Engineer: The target is acyl carrier protein from Corynebacterium. Its site mixes acidic side chains, which are costly to take out of water, with polar groups and small nonpolar patches. How does an antibody Fv meet that chemistry?

The target sequence is: MDFNDKAASENAVKTGAEGPNVFASVAKILQDVGGISAEDVTPESRFTEDLAVSSLNYIELIVNAEDAFGVRIEDADAKDLTTVQDLIDFINTNKAD

The starting Fv is: VH: EVQLVQSGAEVKKPGASVKVSCKASGYTSTSLTMHWVRQAPGQGLEWIGYILYEFGYMTYRRKFQGRVTMTADTSTSTVYMELSSLRSEDTAVYYCARRDSSGKNLDYWGQGTLVTVSS VL: DVQVTQSPSSLSASVGDRVTITCRSSQSISKKKKKKNGSWYLHKPGKAPQLLIYEASKRASGVPDRFSGSGSGTDFTLTISSLQPEDFATYYCQQRHKDLRTFGQGTKVEIK

Structure prediction before any mutation:
């Protein structure tokens, strides 16, 4: 896997400070709620099977995501969000209200 | 084969800053994490923190908060650790280390960079 | 911050001896879920640290069978079943707690 040599000549990876970094925020919530290291989280991670998030911790994750991003995540929608990317996609789609 | 090559030794005065580089070469994954660990003379290994540069996520050990900054340049596959307000206690060998693409542990280590802080 | 303590800090042993090193963190045990967040590293002067054991008990690639690990939660153990001349080194446990990694103070193993 090669880096693109034509990429911008930036000296540093941008932090989440330029705008909402949804992945970073979700990873932080997972750490606070479930004790999960951000190092172990990927967009493909499944909350139950890969990260061992309990039903209680999942509810808390959803509540914290609603508060952090100003979105409403109905119970019917929440049960369909199985991966971290699913949650990220939902947030990105709905926070633009 | 993944290799981590660090910048050369540095001699600094108290109060200065140092910026150590760590260049990754060979096969790399799209999910990159780089840890920094140091060892002062006669002391054990001390974890400083890590950067997950693709997502702009960093965590530092509390004692280094405010003095350490980790950055990356994706065009050169290089990660940097800058430590400011140097003290004599910061004299150490500084290592970068990373996980393999499928592992959860620090399998790859740089050769180490000696930073000496003296008057 | 969590502190991690190894026992013993140093030991002297002969080739062929069984060596056991323990690693304990200061984190409260009131949390009931016991995680396999311990790992073990070997470090020789002038060389980078080398991973031996991860996820409490799994050997890293190329690590001989004489190295084994066990434990969970706050307590982990490294055992060298039959010490060899090349095993003279300092051994460090590392525990992960959330995003943090904490090394023990090290155990120096000296060959008699």
């Amino acid at each position: 896997m090669d880096f693109n040599d034509k990429a911008a000549s930036e000296n540093a990876v941008k932090t989440g400070a330029e705008g909402p970094n949804v992945f970073a925020s979700v990873a932080k919530i997972l750490q606070d709620v479930g004790g999960i290291s951000a190092e172990d989280v990927t967009p493909e991670s499944r909350f139950t099977e890969d990260l061992a998030v309990s039903s209680l911790n999942y509810i808390e994750l959803i509540v914290n995501a609603e508060d952090a991003f100003g979105v409403r995540i109905e119970d019917a929608d929440a049960k369909d969000l199985t991966t971290v990317q699913d949650l990220i996609d939902f947030i990105n789609t709905n926070k633009a209200d | 084969e993944v290799q981590l090559v660090q910048s050369g030794a540095e001699v600094k005065k108290p109060g200065a800053s140092v910026k150590v580089s760590c260049k990754a070469s060979g096969y790399t994954s799209t999910s990159l994490t780089m840890h920094w660990v140091r060892q002062a003379p006669g002391q054990g290994l001390e974890w400083i923190g890590y950067i997950l540069y693709e997502f702009g996520y960093m965590t530092y050990r509390r004692k280094f908060q405010g003095r350490v900054t980790m950055t990356a340049d994706t065009s050169t596959s290089t990660v940097y650790m800058e430590l400011s307000s140097l003290r004599s206690e910061d004299t150490a060998v500084y290592y970068c280390a990373r996980r393999d693409s499928s592992g959860k542990n620090l399998d790859y280590w740089g050769q180490g960079t000696l930073v000496t802080v003296s008057s | 911050d969590v502190q991690v303590t190894q026992s013993p800090s140093s030991l002297s042993a002969s080739v062929g001896d069984r060596v056991t090193i323990t690693c304990r963190s200061s984190q409260s045990i009131s949390k009931k879920k016991k995680k396999k967040n311990g790992s073990w590293y070997l470090h020789k002067p002038g060389k980078a640290p080398q991973l031996l054991i991860y996820e409490a008990s799994k050997r890293a690639s190329g690590v001989p069978d004489r190295f084994s690990g066990s434990g969970s939660g706050t307590d982990f153990t490294l055992t060298i079943s039959s010490l060899q001349p090349e095993d003279f080194a300092t051994y460090y446990c590392q525990q992960r707690h959330k995003d943090l990694r904490t090394f023990g103070q090290g155990t120096k193993v000296e060959i008699k």

Analyst: Every structure here is computed rather than measured, as is every verdict on whether binding rises, falls or holds. Numbering runs sequentially along each chain, and binder residues carry a VH or VL label.

Engineer: Is it harmful or helpful to change VH threonine 30 to aspartate and threonine 33 to tyrosine in CDR-H1, along with VH arginine 99 to glutamine in CDR-H3?

Analyst: Very harmful, by prediction. VH Arg99 forms salt bridges with target Glu39 and Asp40, and also packs against Glu39 and hydrogen-bonds to its backbone. VH Thr33 only grazes that glutamate, and VH Thr30 has no stable contact. The variant cannot be placed reliably on the target. Neutral glutamine cannot replace those salt bridges, a plausible cause, but the three substitutions are not separated.

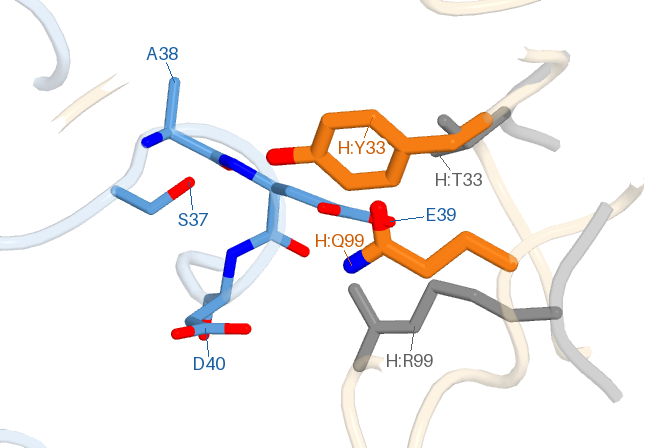
VH arginine 99 to glutamine and threonine 33 to tyrosine are overlaid on the earlier pose, with old side chains gray, new ones orange and target Ser37 to Asp40 blue. Throughout, dashed lines are the polar contacts of just the one model drawn; the text goes by what most predictions agree on, which may be fewer bonds.

Engineer: Does VH serine 31 to tyrosine, in CDR-H1, improve affinity?

Analyst: No, predicted affinity drops sharply. VH Ser31 has no lasting contact, and the tyrosine variant has no trustworthy pose, so the contacts do not explain the loss.

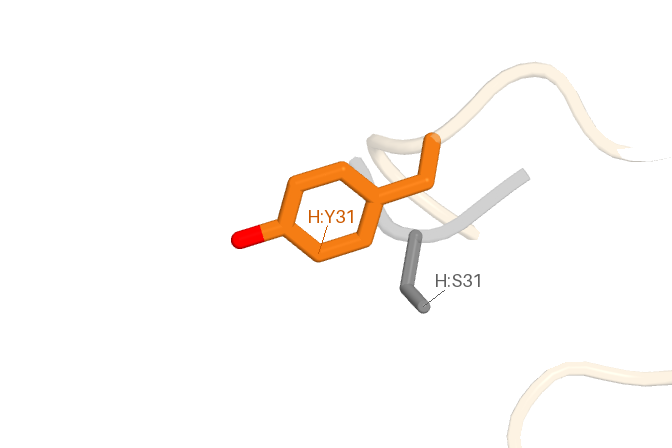
VH serine 31 to tyrosine is shown on the earlier pose, with no target residue close enough to draw.

Engineer: Does VL aspartate 99 to tyrosine, in CDR-L3, give the target a stronger partner than the working design?

Analyst: No, a far weaker one is predicted. VL Asp99 rests against target Gln31 and hydrogen-bonds to it through both backbone and side chain. It also bonds to target Ser37 and the backbone of Ala38. No dependable pose emerges with tyrosine, whose large ring probably cannot fit a network built around a compact carboxylate.

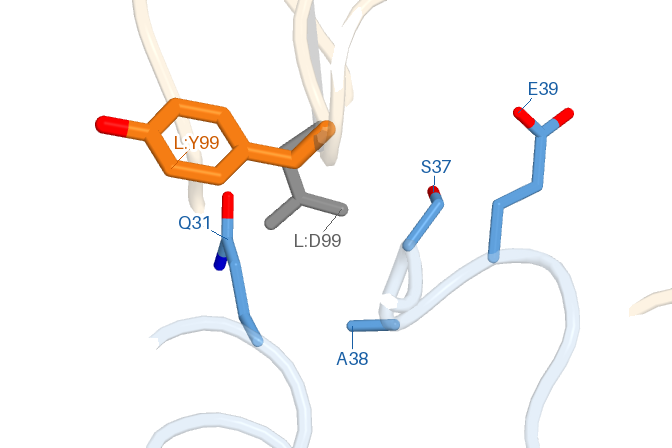
VL aspartate 99 to tyrosine is overlaid on the earlier pose beside target Gln31, Ser37 and Ala38.

Engineer: Does VH tyrosine 50 to proline, in CDR-H2, make the Fv bind better?

Analyst: No, modelled binding is much worse. VH Tyr50 lies against target Glu39 and hydrogen-bonds to its backbone, whereas the variant's placement is uncertain. Proline has neither the aromatic face nor the hydroxyl, and it may also distort the strand.

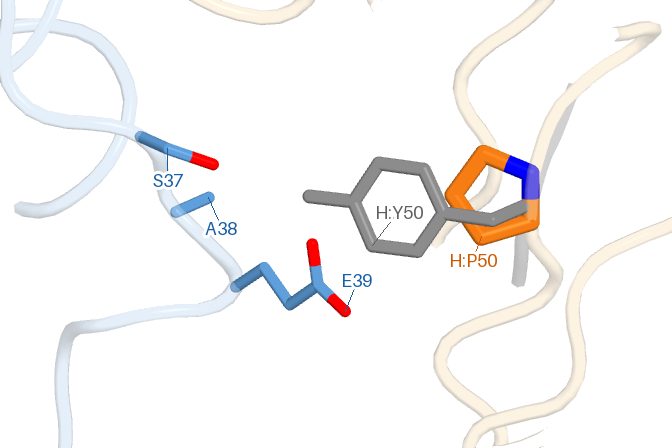
VH tyrosine 50 to proline is overlaid on the earlier pose near target Ser37, Ala38 and Glu39.

Engineer: Is VH glycine 56 to aspartate, in CDR-H2, harmful or helpful to the complex?

Analyst: Helpful, in the prediction, and it enters the working design. The glycine lightly brushes target Val13, Lys14, Gly16 and Asn21. The aspartate brushes only Asn21, and the pose shifts. No new bond accounts for the gain, though replacing a flexible glycine might steady the loop.

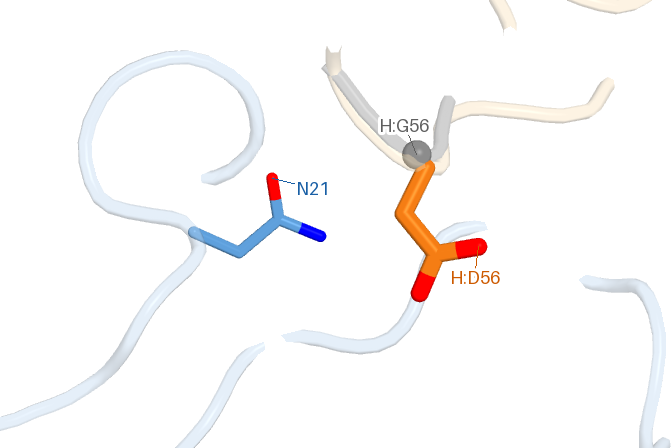
VH glycine 56 to aspartate appears beside target Asn21, with the old binder laid onto the new pose.

Engineer: Does affinity improve with VL lysine 98 to valine, in CDR-L3?

Analyst: No, computed affinity drops. Both residues pack against target Gln31 and Gly35, but with valine the pose moves and two backbone hydrogen bonds disappear: its own to target Ser37, and that of VL Asp99 to target Gln31. A side chain branched so near the backbone may seat this loop less well.

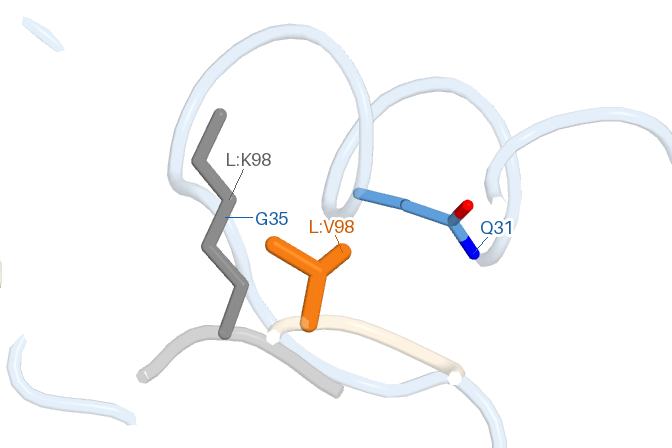
VL lysine 98 to valine is shown with target Gln31 and Gly35.

Engineer: Does VH histidine 35 to arginine, in CDR-H1, make a stronger partner?

Analyst: No, a much weaker one is expected. VH His35 hydrogen-bonds to target Glu39, and the arginine variant finds no reliable pose. Although arginine often pairs well with glutamate, it may be too long for this space.

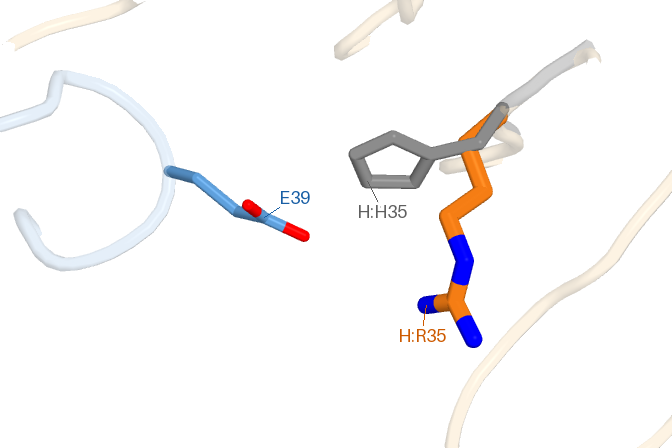
VH histidine 35 to arginine is overlaid on the earlier pose next to target Glu39.

Engineer: Is binding better with VH histidine 35 to lysine?

Analyst: No, predicted binding is far worse, again without a credible pose. Since both long cations fare badly, the bond to target Glu39 probably depends on histidine's size and geometry, for which positive charge is no substitute.

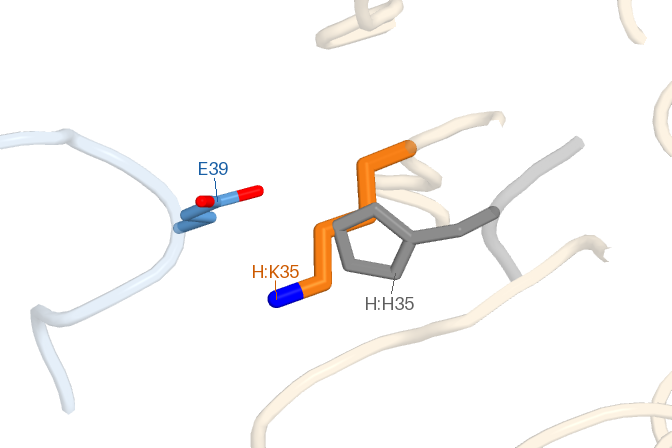
VH histidine 35 to lysine is shown with target Glu39.

Engineer: Does it harm or help to combine VH tyrosine 50 to leucine and leucine 52 to isoleucine, in CDR-H2, with VL lysine 98 to isoleucine?

Analyst: It harms the modelled complex. VH Leu50 loses the tyrosine's hydrogen bond and scarcely reaches target Glu39, while VH Ile52 packs against target Ala38, which leucine only skims. VL Ile98 keeps target Gln31 and the backbone bond to Ser37, but trades Gly35 for Ala8.

As the pose shifts, VH Asp56 gains a bond to the backbone of target Ala17, and VH Met58 meets target Thr15. However, VH Phe55 leaves target Pro43, VH Tyr57 leaves target Ala24, and VL Asp99 loses its backbone bond to target Gln31. The losses seem to outweigh the gains, though no single substitution can be blamed.

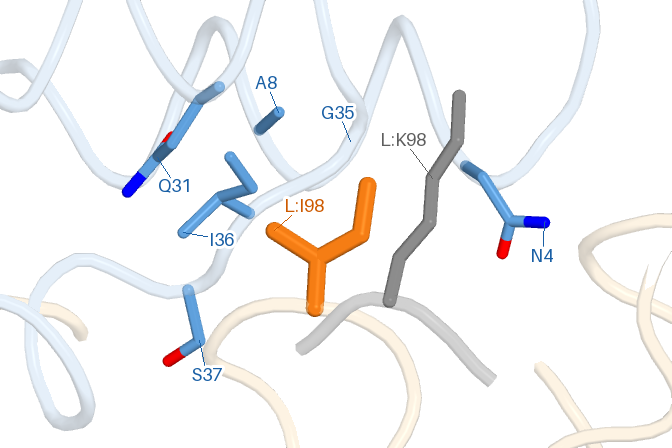
VL lysine 98 to isoleucine is shown among target Ala8, Gln31, Gly35 and Ser37.

Engineer: Does VH tyrosine 57 to methionine, in CDR-H2, improve affinity?

Analyst: No, affinity is predicted to fall. The tyrosine covers target Ala24 and Ala38, whereas methionine reaches only Ala24. The pose changes, and VL Asp99 again loses its backbone bond to target Gln31. A broad, rigid ring seems better at spanning the two alanines than a flexible chain.

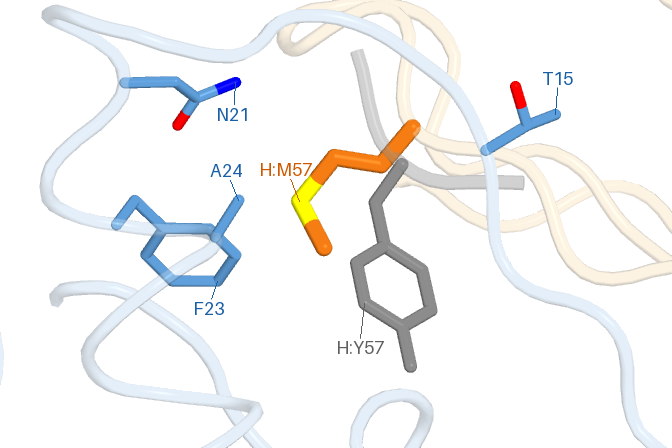
VH tyrosine 57 to methionine appears near target Phe23 and Ala24, with the old binder laid onto the new pose.

Engineer: Does the target get a stronger partner from VH phenylalanine 55 to leucine, in the same loop?

Analyst: No, a far weaker one, as computed. Leucine keeps the backbone hydrogen bond to target Asn21 and the packing against Phe23, but loses Pro43 in a shifted pose. An aromatic ring may be needed to reach both nonpolar residues at once.

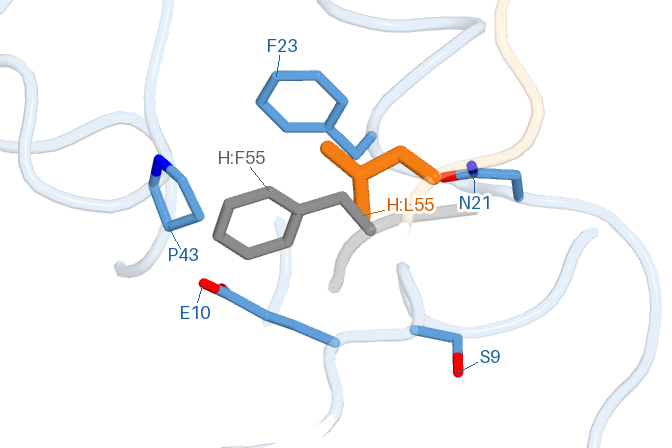
VH phenylalanine 55 to leucine is shown with target Asn21, Phe23 and Pro43.

Engineer: Does the Fv bind better with VH threonine 59 to asparagine in CDR-H2, plus VL aspartate 99 to glutamate and arginine 101 to phenylalanine in CDR-L3?

Analyst: No, it is expected to bind much worse, and its pose is unresolved. VH Thr59 has no persistent contact, but VL Asp99 bonds to target Gln31, Ser37 and Ala38, and VL Arg101 forms a salt bridge with target Glu39. Glutamate's extra carbon could misalign those bonds, and phenylalanine cannot form the bridge. Their separate effects are unknown.

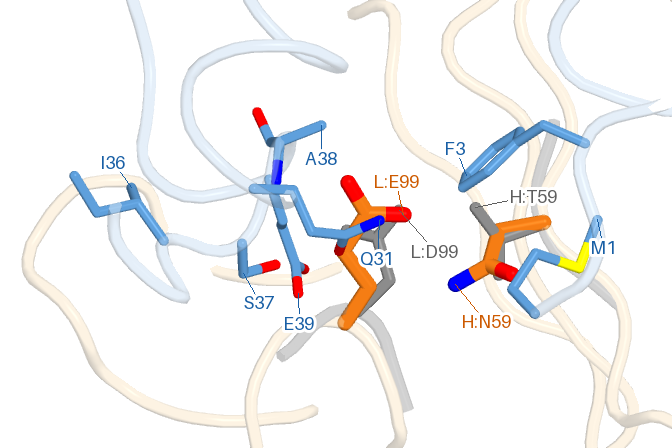
VL aspartate 99 to glutamate and VH threonine 59 to asparagine are overlaid on the earlier pose near target Gln31, Ser37 and Ala38.

Engineer: Is VL lysine 33 to valine, in CDR-L1, harmful or helpful?

Analyst: Neither; the prediction is roughly neutral. The pose shifts, but neither residue holds a contact with the target, which may explain the indifference. The working design keeps lysine.

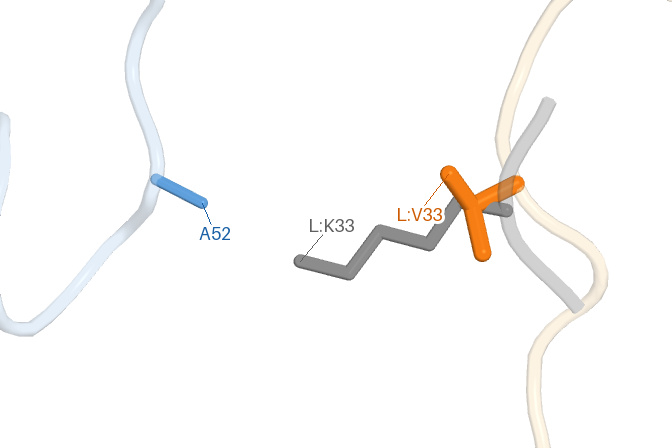
VL lysine 33 to valine is shown with target Ala52.

Engineer: Does affinity improve when VH phenylalanine 55 to tyrosine joins VL lysine 31 to tyrosine and lysine 32 to proline, the latter two in CDR-L1?

Analyst: Yes, predicted affinity improves, and all three are carried forward. VH Tyr55 preserves the contacts with target Asn21, Phe23 and Pro43. Neither lysine engages the target consistently, but in the adjusted pose VL Tyr31 packs against target Asp40, and VL Pro32 grazes target Gly34, Leu51 and Ala52. Added packing or a stiffer loop could contribute, but the credit belongs to the set.

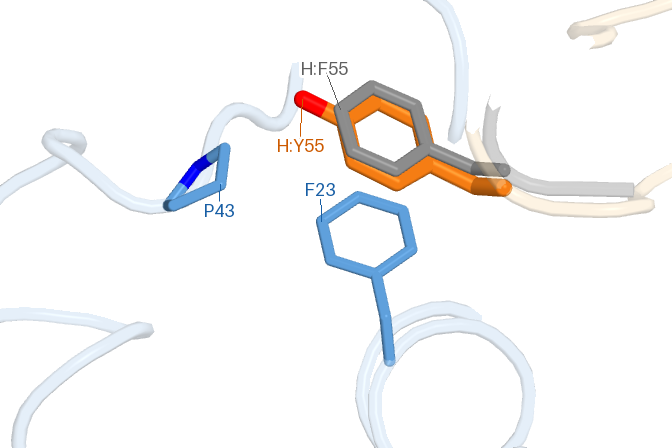
VH phenylalanine 55 to tyrosine appears with target Phe23 and Pro43, with the old binder laid onto the new pose.

Engineer: Does VL alanine 56 to valine, in CDR-L2, give a stronger partner than the working design?

Analyst: Yes, a stronger one is predicted, and valine stays. Neither residue makes a steady contact, but the pose shifts and VL Pro32 now packs against target Gly35. The benefit is presumably indirect, perhaps through the positioning of CDR-L1.

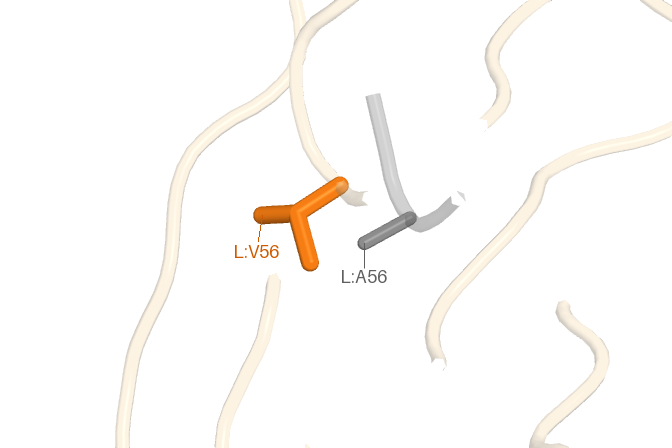
VL alanine 56 to valine is shown with no target residue near enough to draw.

Engineer: Does VH lysine 104 to proline, in CDR-H3, make it bind better?

Analyst: No, modelled binding stays about the same. The lysine leans on target Asp40 and proline makes no regular contact, so that packing appears dispensable. The working design retains lysine.

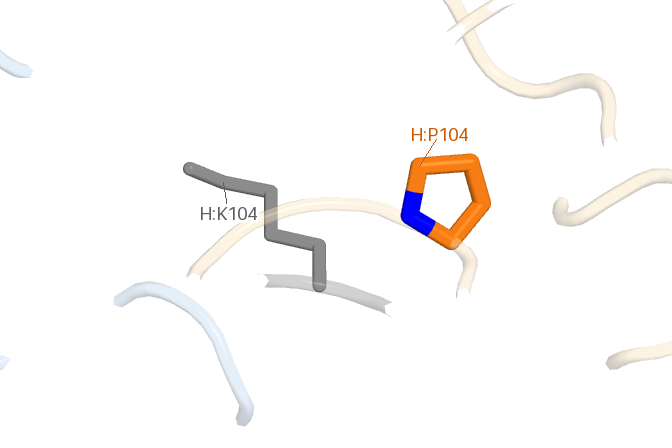
VH lysine 104 to proline appears with the old binder laid onto the new pose and no target residue in range.

Engineer: Which design is best overall?

Analyst: The one carrying VH Tyr55 and Asp56 with VL Tyr31, Pro32 and Val56. It is predicted to be far better than the start, with moderate confidence in its interface.

Its sequence is: VH: EVQLVQSGAEVKKPGASVKVSCKASGYTSTSLTMHWVRQAPGQGLEWIGYILYEYDYMTYRRKFQGRVTMTADTSTSTVYMELSSLRSEDTAVYYCARRDSSGKNLDYWGQGTLVTVSS VL: DVQVTQSPSSLSASVGDRVTITCRSSQSISYPKKKKNGSWYLHKPGKAPQLLIYEVSKRASGVPDRFSGSGSGTDFTLTISSLQPEDFATYYCQQRHKDLRTFGQGTKVEIK

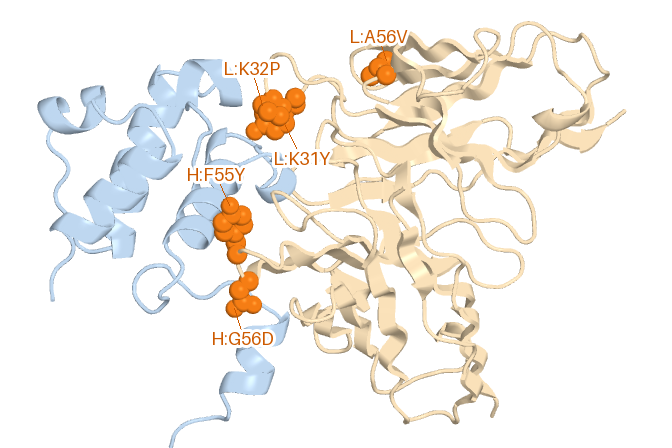
The whole final complex shows the target in pale blue and the binder in pale orange, with side chains that differ from the start as orange spheres.

Engineer: What does this target want from a binder?

Analyst: The predictions favor surrounding target Glu39 and Asp40, both in a helix, with cations and hydrogen-bond donors. VH Arg99 and VL Arg96 bridge to both, VL Arg101 to Glu39, and VL Lys35 to Asp40, while VH His35 and Tyr50 hydrogen-bond to Glu39. Nearby, target Gln31 and Ser37 suit the short carboxylate of VL Asp99 with the unbranched VL Lys98 beside it. The nonpolar patches favor aromatic rings, at VH 55 for target Phe23 and Pro43 and at VH 57 for target Ala24 and Ala38.

The predictions argue against long cations at VH 35, aliphatic replacements for the CDR-H2 rings and bulk at VL 99. Removing the bridging arginines also looks risky, though that evidence comes only from combined substitutions. They favor preserving the core chemistry and seeking gains around its edge, at VH 56 and in CDR-L1 and CDR-L2, while VH 31 warns that a position without contacts is not always free to change.